# Editing a nanobody against 3-dehydroquinate dehydratase

A tyrosine on a loop of the target, 3-dehydroquinate dehydratase from Bacillota, offers a binder both a ring to lean on and a hydroxyl for hydrogen bonds. The same face presents a helix and a run of lysines. No binder here has been made or assayed, so all structures and binding effects are predictions.

Target sequence: MKIICPFFYLNLNDALEELKAMNESACDLIEIRLDRAKAYKIEDLIQLVAHAKKKCILTLRSKQDGGEADMDHAVYEKKIIELFQVPDVIVDLELLHLQHFQDTRFKQYLDRCIISYHNFNKTPDNLNEIWKQMDIYQPYIEKVACMPQSKEDVLTLLLSCYEHKTISKKCAISMSDMGMISRIIGEMFDSEYTFCSLTTSSAPGQLPLEKMVEYLNILD

Starting nanobody: QWQLVESGGGLVQAGGSLRLSCTASGFTVSINFMGWYRQTAGNEREWVAAIFPDGSTYYADSVKGRFTISRDNAKNTVYLQMNSLKPEDTAVYYCAARVTDRRDPAIVDIYWGQGTPVTVSS

Residues are numbered sequentially along each chain, without an antibody scheme. The nanobody's F33, Y37, W47 and Y58 meet the target helix spanning I46 to H51, while its CDR3 reaches target K53 to K55, D88 and the tyrosine, Y140. This nanobody is our first working design.

## A50Y

The binder's A50, in CDR2, only grazes the target's own A50. A50Y is predicted to make the binder neither tighter nor looser, and is set aside. The tyrosine rests against target A50, but binder F33 shifts off that residue, suggesting an even trade.

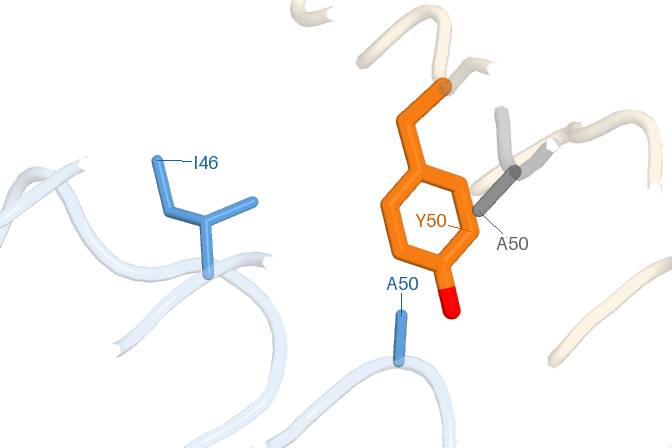
A50Y is shown with the old side chain in gray, the new one in orange and target I46 and A50 in blue. The close-ups each come from a single predicted structure, whose polar contacts are dashed; the description keeps to bonds found in a majority of the models.

## Y58F and R98K

In CDR2, Y58 touches target I46. In CDR3, R98 hydrogen-bonds to the backbone of target V49 and A52, touches K53 and forms a salt bridge with D88. These edits yield a binder expected to grip far less firmly, so both are dropped. No reliable pose emerges. Lysine keeps the charge but may not reproduce arginine's hydrogen bonds, although Y58F could also contribute.

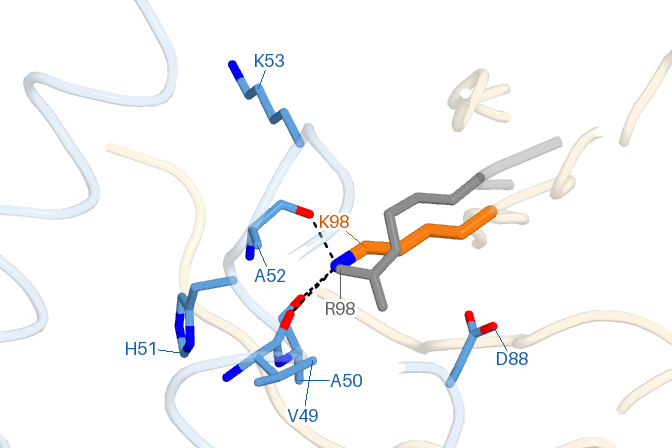
R98K is shown with target V49 to K53 and D88.

## A106G

In CDR3, A106 lies against target Y140 and hydrogen-bonds to it through the backbone. The model suggests that A106G leaves affinity much higher than before, and it joins the working design. Glycine keeps the bond, while binder D104 now nestles against target Y140 and K169. Removing the methyl group may let the loop settle more comfortably.

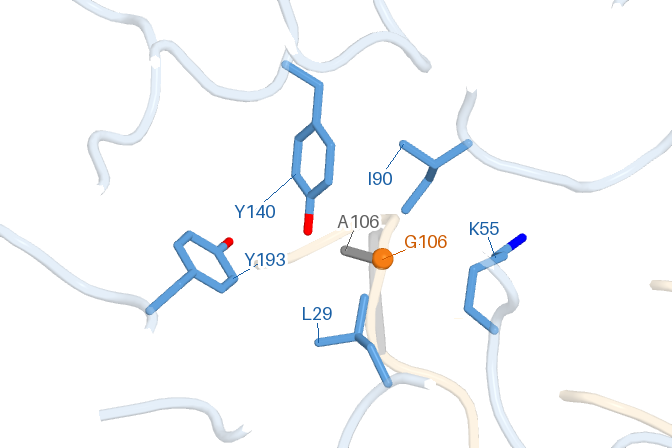
A106G is shown with target L29, K55, I90, Y140 and Y193.

## F52M, R98H, D104F and P105M

In CDR2, F52 touches target P87 and D88. In CDR3, R98 links the target backbone to D88, D104 hydrogen-bonds to target Y140 and Y193, and P105 touches that same Y140. With these edits, predicted binding appears greatly diminished, and none is kept. The binder cannot be placed confidently, perhaps because two polar anchors disappear together.

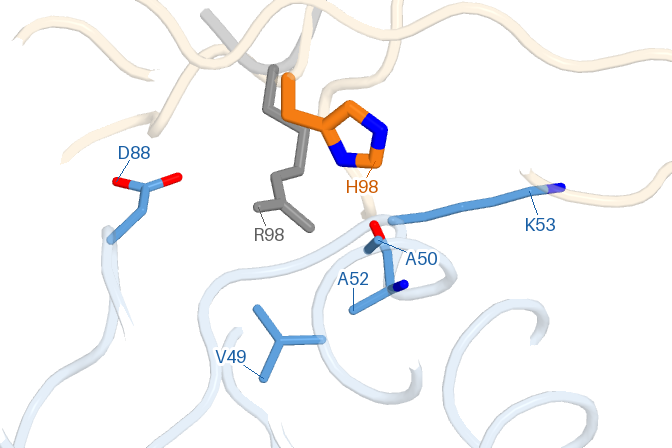
R98H is laid onto the earlier pose beside target V49, A52 and D88.

## F33Y and R98L

In CDR1, F33 touches target A50, close to where binder R98 bonds to target V49 and A52. F33Y with R98L is expected to make a far looser binder, so the working design stands. The pose is uncertain. Leucine cannot supply arginine's polar contacts, a plausible cause that this pair does not isolate.

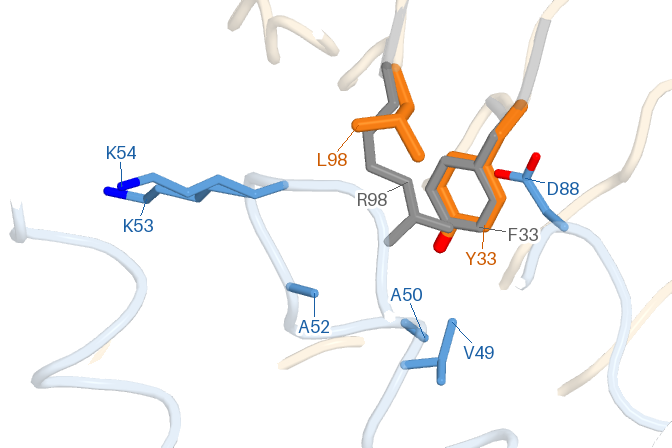
R98L and F33Y are laid onto the earlier pose near target V49, A50, A52 and D88.

## F33H, R98L, I107W and V108W

Binder F33 and R98 meet the target around A50. In CDR3, I107 touches target K2 and L29, and V108 touches target K54 and K55. The four edits yield a much weaker computed grip and are discarded. No dependable pose shows whether the lost arginine, the bulky tryptophans or the histidine matters most.

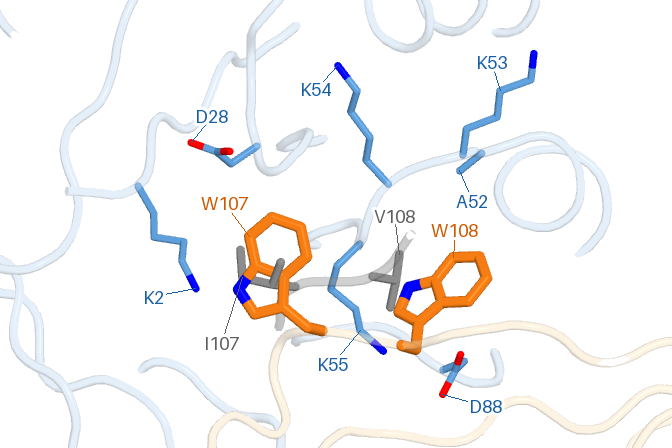
V108W and I107W are shown with target K2 and K53 to K55.

## P105I and V108L

Binder P105 rests on target Y140, and binder V108 on target K54 and K55. The model suggests that these edits raise affinity, and both enter the working design. Isoleucine reaches target I90 and R112 as well as Y140, while leucine keeps both lysine contacts. Framework W47 gains a backbone hydrogen bond to target H51, though binder E44 loses its salt bridge to target K20. Better nonpolar packing may explain the gain, but neither edit can claim it alone.

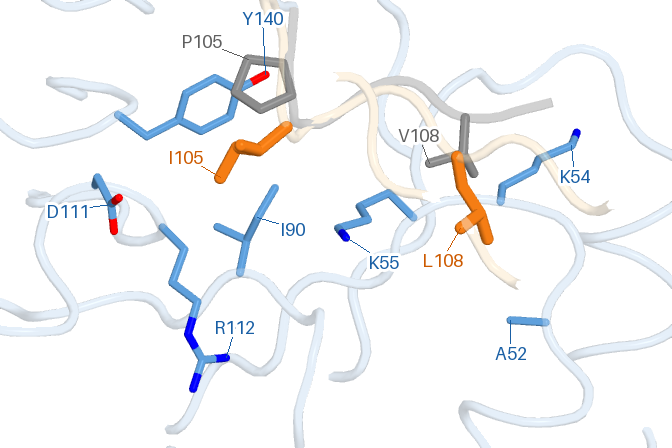
V108L and P105I are shown with target K54, K55, I90, R112 and Y140.

## R98W

Binder R98 now hydrogen-bonds to the backbone of target V49, A50 and A52. In the presence of R98W, modelled binding appears sharply diminished, so arginine stays. This edit alone leaves no convincing pose. A rigid indole probably cannot replace a flexible, charged donor facing several carbonyls at the helix end.

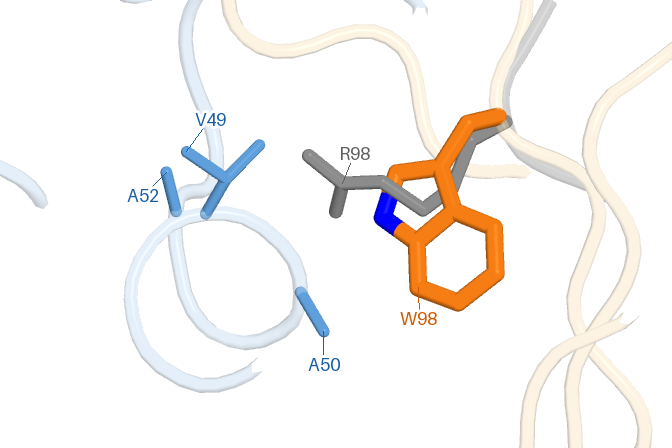
R98W is laid onto the earlier pose beside target V49, A50 and A52.

## F33W, D54S, I107V and I110V

Binder F33 touches target A50, while D54 in CDR2 has no steady partner. In CDR3, I107 brushes target K2 and I110 touches target K53. Together the edits are predicted to make a tighter binder, and all four are carried forward.

W33 spreads across target I46, V49, A50, P87 and D88. Binder S54 and V110 make no lasting contact, and V107 only skims target K2 and K55. The larger ring bridging helix and loop is an attractive explanation, though it is never tried alone.

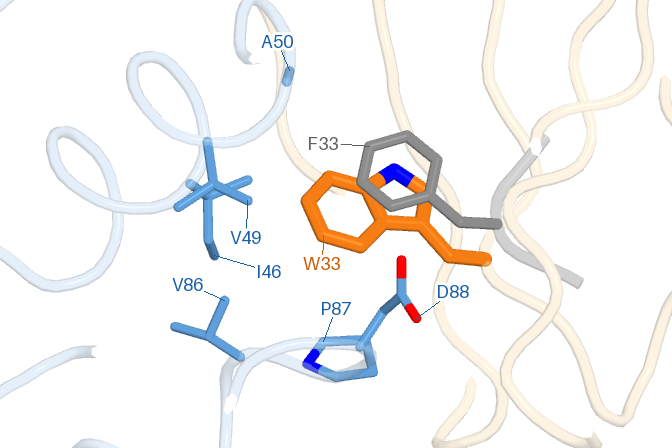
F33W is shown with target I46, V49, A50, P87 and D88.

## F52Y

Binder F52 now sits against target I46 and P87. F52Y yields a binder predicted to hold less firmly, so phenylalanine remains. Tyrosine keeps only P87, binder W33 loses target V49 and P87, and binder Y58 loses target E43. The added hydroxyl seems to disturb the neighbouring rings' fit on this largely nonpolar patch.

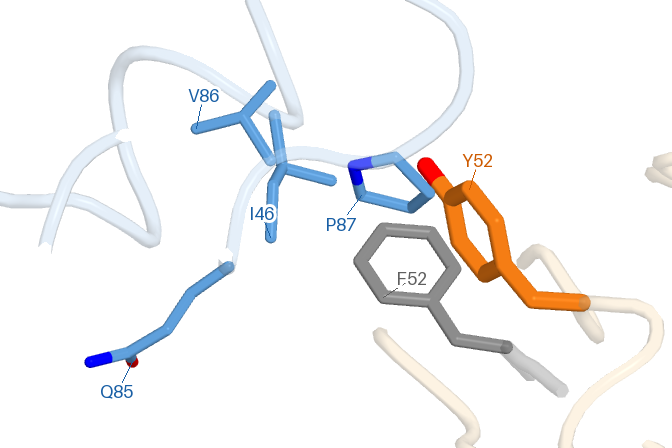
F52Y is shown with target I46 and Q85 to P87.

## D104G, I105T, G106L and L108I

Binder D104 and G106 hydrogen-bond to target Y140. Between them, I105 touches target D88, I90, R112 and Y140 and bonds through its backbone to K55. Binder L108 lines target K53 to K55. The model puts affinity far lower after these edits, and they are dropped. With no trustworthy pose the cause is unclear, though leucine may crowd a position where glycine already outperforms alanine.

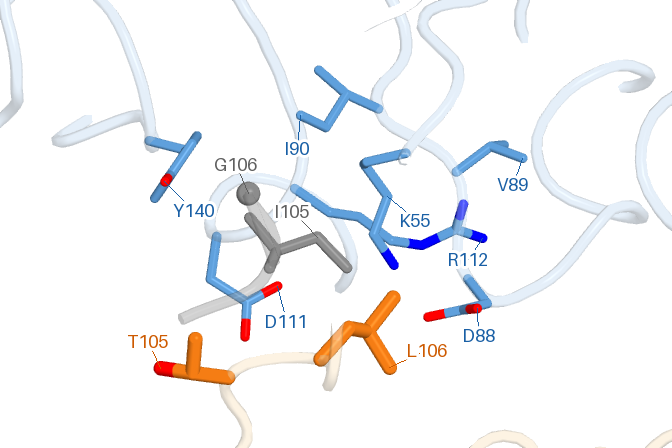
I105T and G106L are laid onto the earlier pose near target K55, I90, R112 and Y140.

## L108Y

Binder L108 lies along target K53, K54 and K55. With L108Y, predicted binding appears greatly diminished, so leucine stays. Tyrosine retains all three contacts and adds a hydrogen bond to the K54 backbone, while binder W33 and Y58 lose target P87 and E43, respectively. These small shifts do not explain so large a loss.

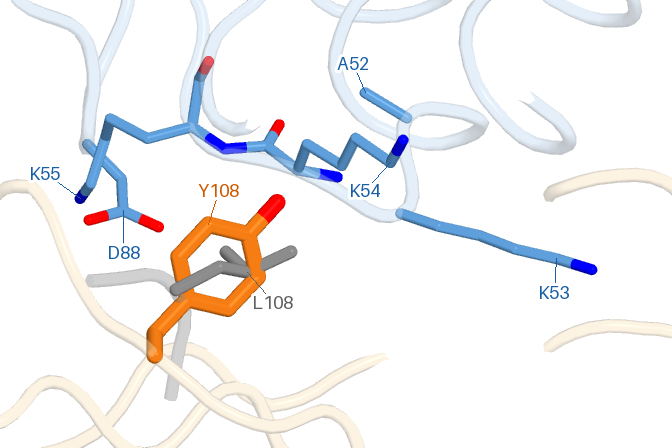
L108Y is shown with target A52 to K55 and D88.

## D104I

Binder D104 hydrogen-bonds to target Y140. D104I is expected to make the binder far looser than the working design and is not kept. No clear pose results. Isoleucine's side chain cannot accept a hydrogen bond, and its branching may also distort the loop.

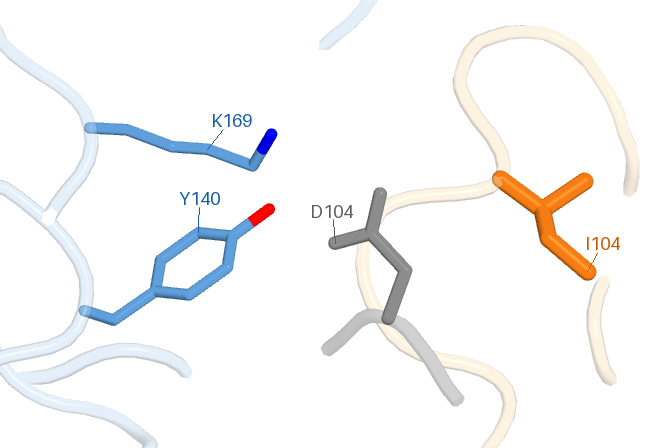
D104I is laid onto the earlier pose beside target Y140 and K169.

## I105P

Binder I105 contacts target D88, I90, R112 and Y140, with a backbone hydrogen bond to K55. Restoring proline yields a binder computed to grip about as firmly, and the working design keeps isoleucine. Proline touches only Y140, so the extra contacts seem to add little, or its rigidity compensates. This hints that V108L mattered in the earlier pair, although the background has since changed.

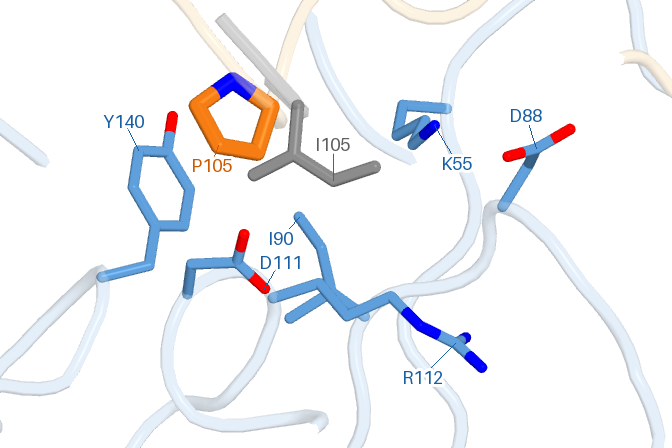
I105P is shown with target K55, D88, I90, R112 and Y140.

## Y58I and R98H

Binder Y58 touches target E43 and I46, while binder R98 bonds to the target's V49 backbone and pairs with D88. The model suggests that these edits leave affinity far lower, and neither is adopted. The pose is unresolved. Histidine, shorter and mostly neutral, probably cannot span arginine's partners, and losing the tyrosine ring may add to the cost.

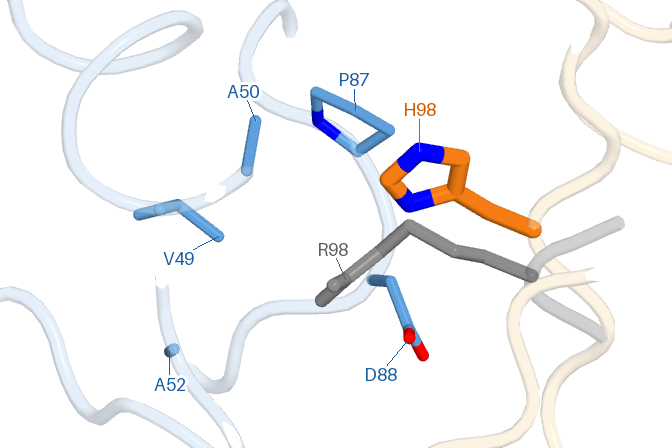
R98H is shown with target V49, A50, A52, P87 and D88.

## The resulting nanobody

The best design carries F33W, D54S, P105I, A106G, I107V, V108L and I110V. Its modelled interface is confident, and its predicted binding is far stronger than at the start.

Final sequence: QWQLVESGGGLVQAGGSLRLSCTASGFTVSINWMGWYRQTAGNEREWVAAIFPSGSTYYADSVKGRFTISRDNAKNTVYLQMNSLKPEDTAVYYCAARVTDRRDIGVLDVYWGQGTPVTVSS

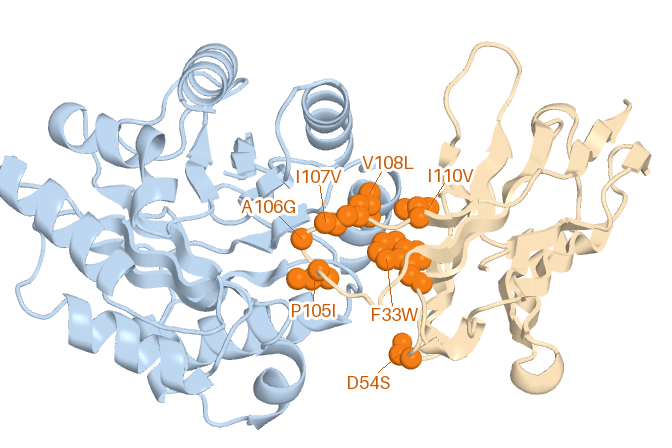
The final complex shows the target in pale blue and the binder in pale orange, with changed side chains as orange spheres.

## What this target wants

The predictions favor two polar anchors on the binder: arginine at 98, joining the target's V49 backbone to D88, and aspartate at 104, bonding to target Y140. They also favor glycine at 106, whose backbone meets the same tyrosine.

Around these anchors, they favor phenylalanine at 52 against target I46 and P87, and leucine at 108 along the target's lysines. Tryptophan at 33 covers helix and loop, though its support comes from a combined change. Position 105 accepts isoleucine or proline.

They argue against replacing R98, putting isoleucine at 104, or introducing tyrosine at 52 or 108. Even a side chain that adds a hydrogen bond can lower predicted affinity, so judge each edit by the whole interface.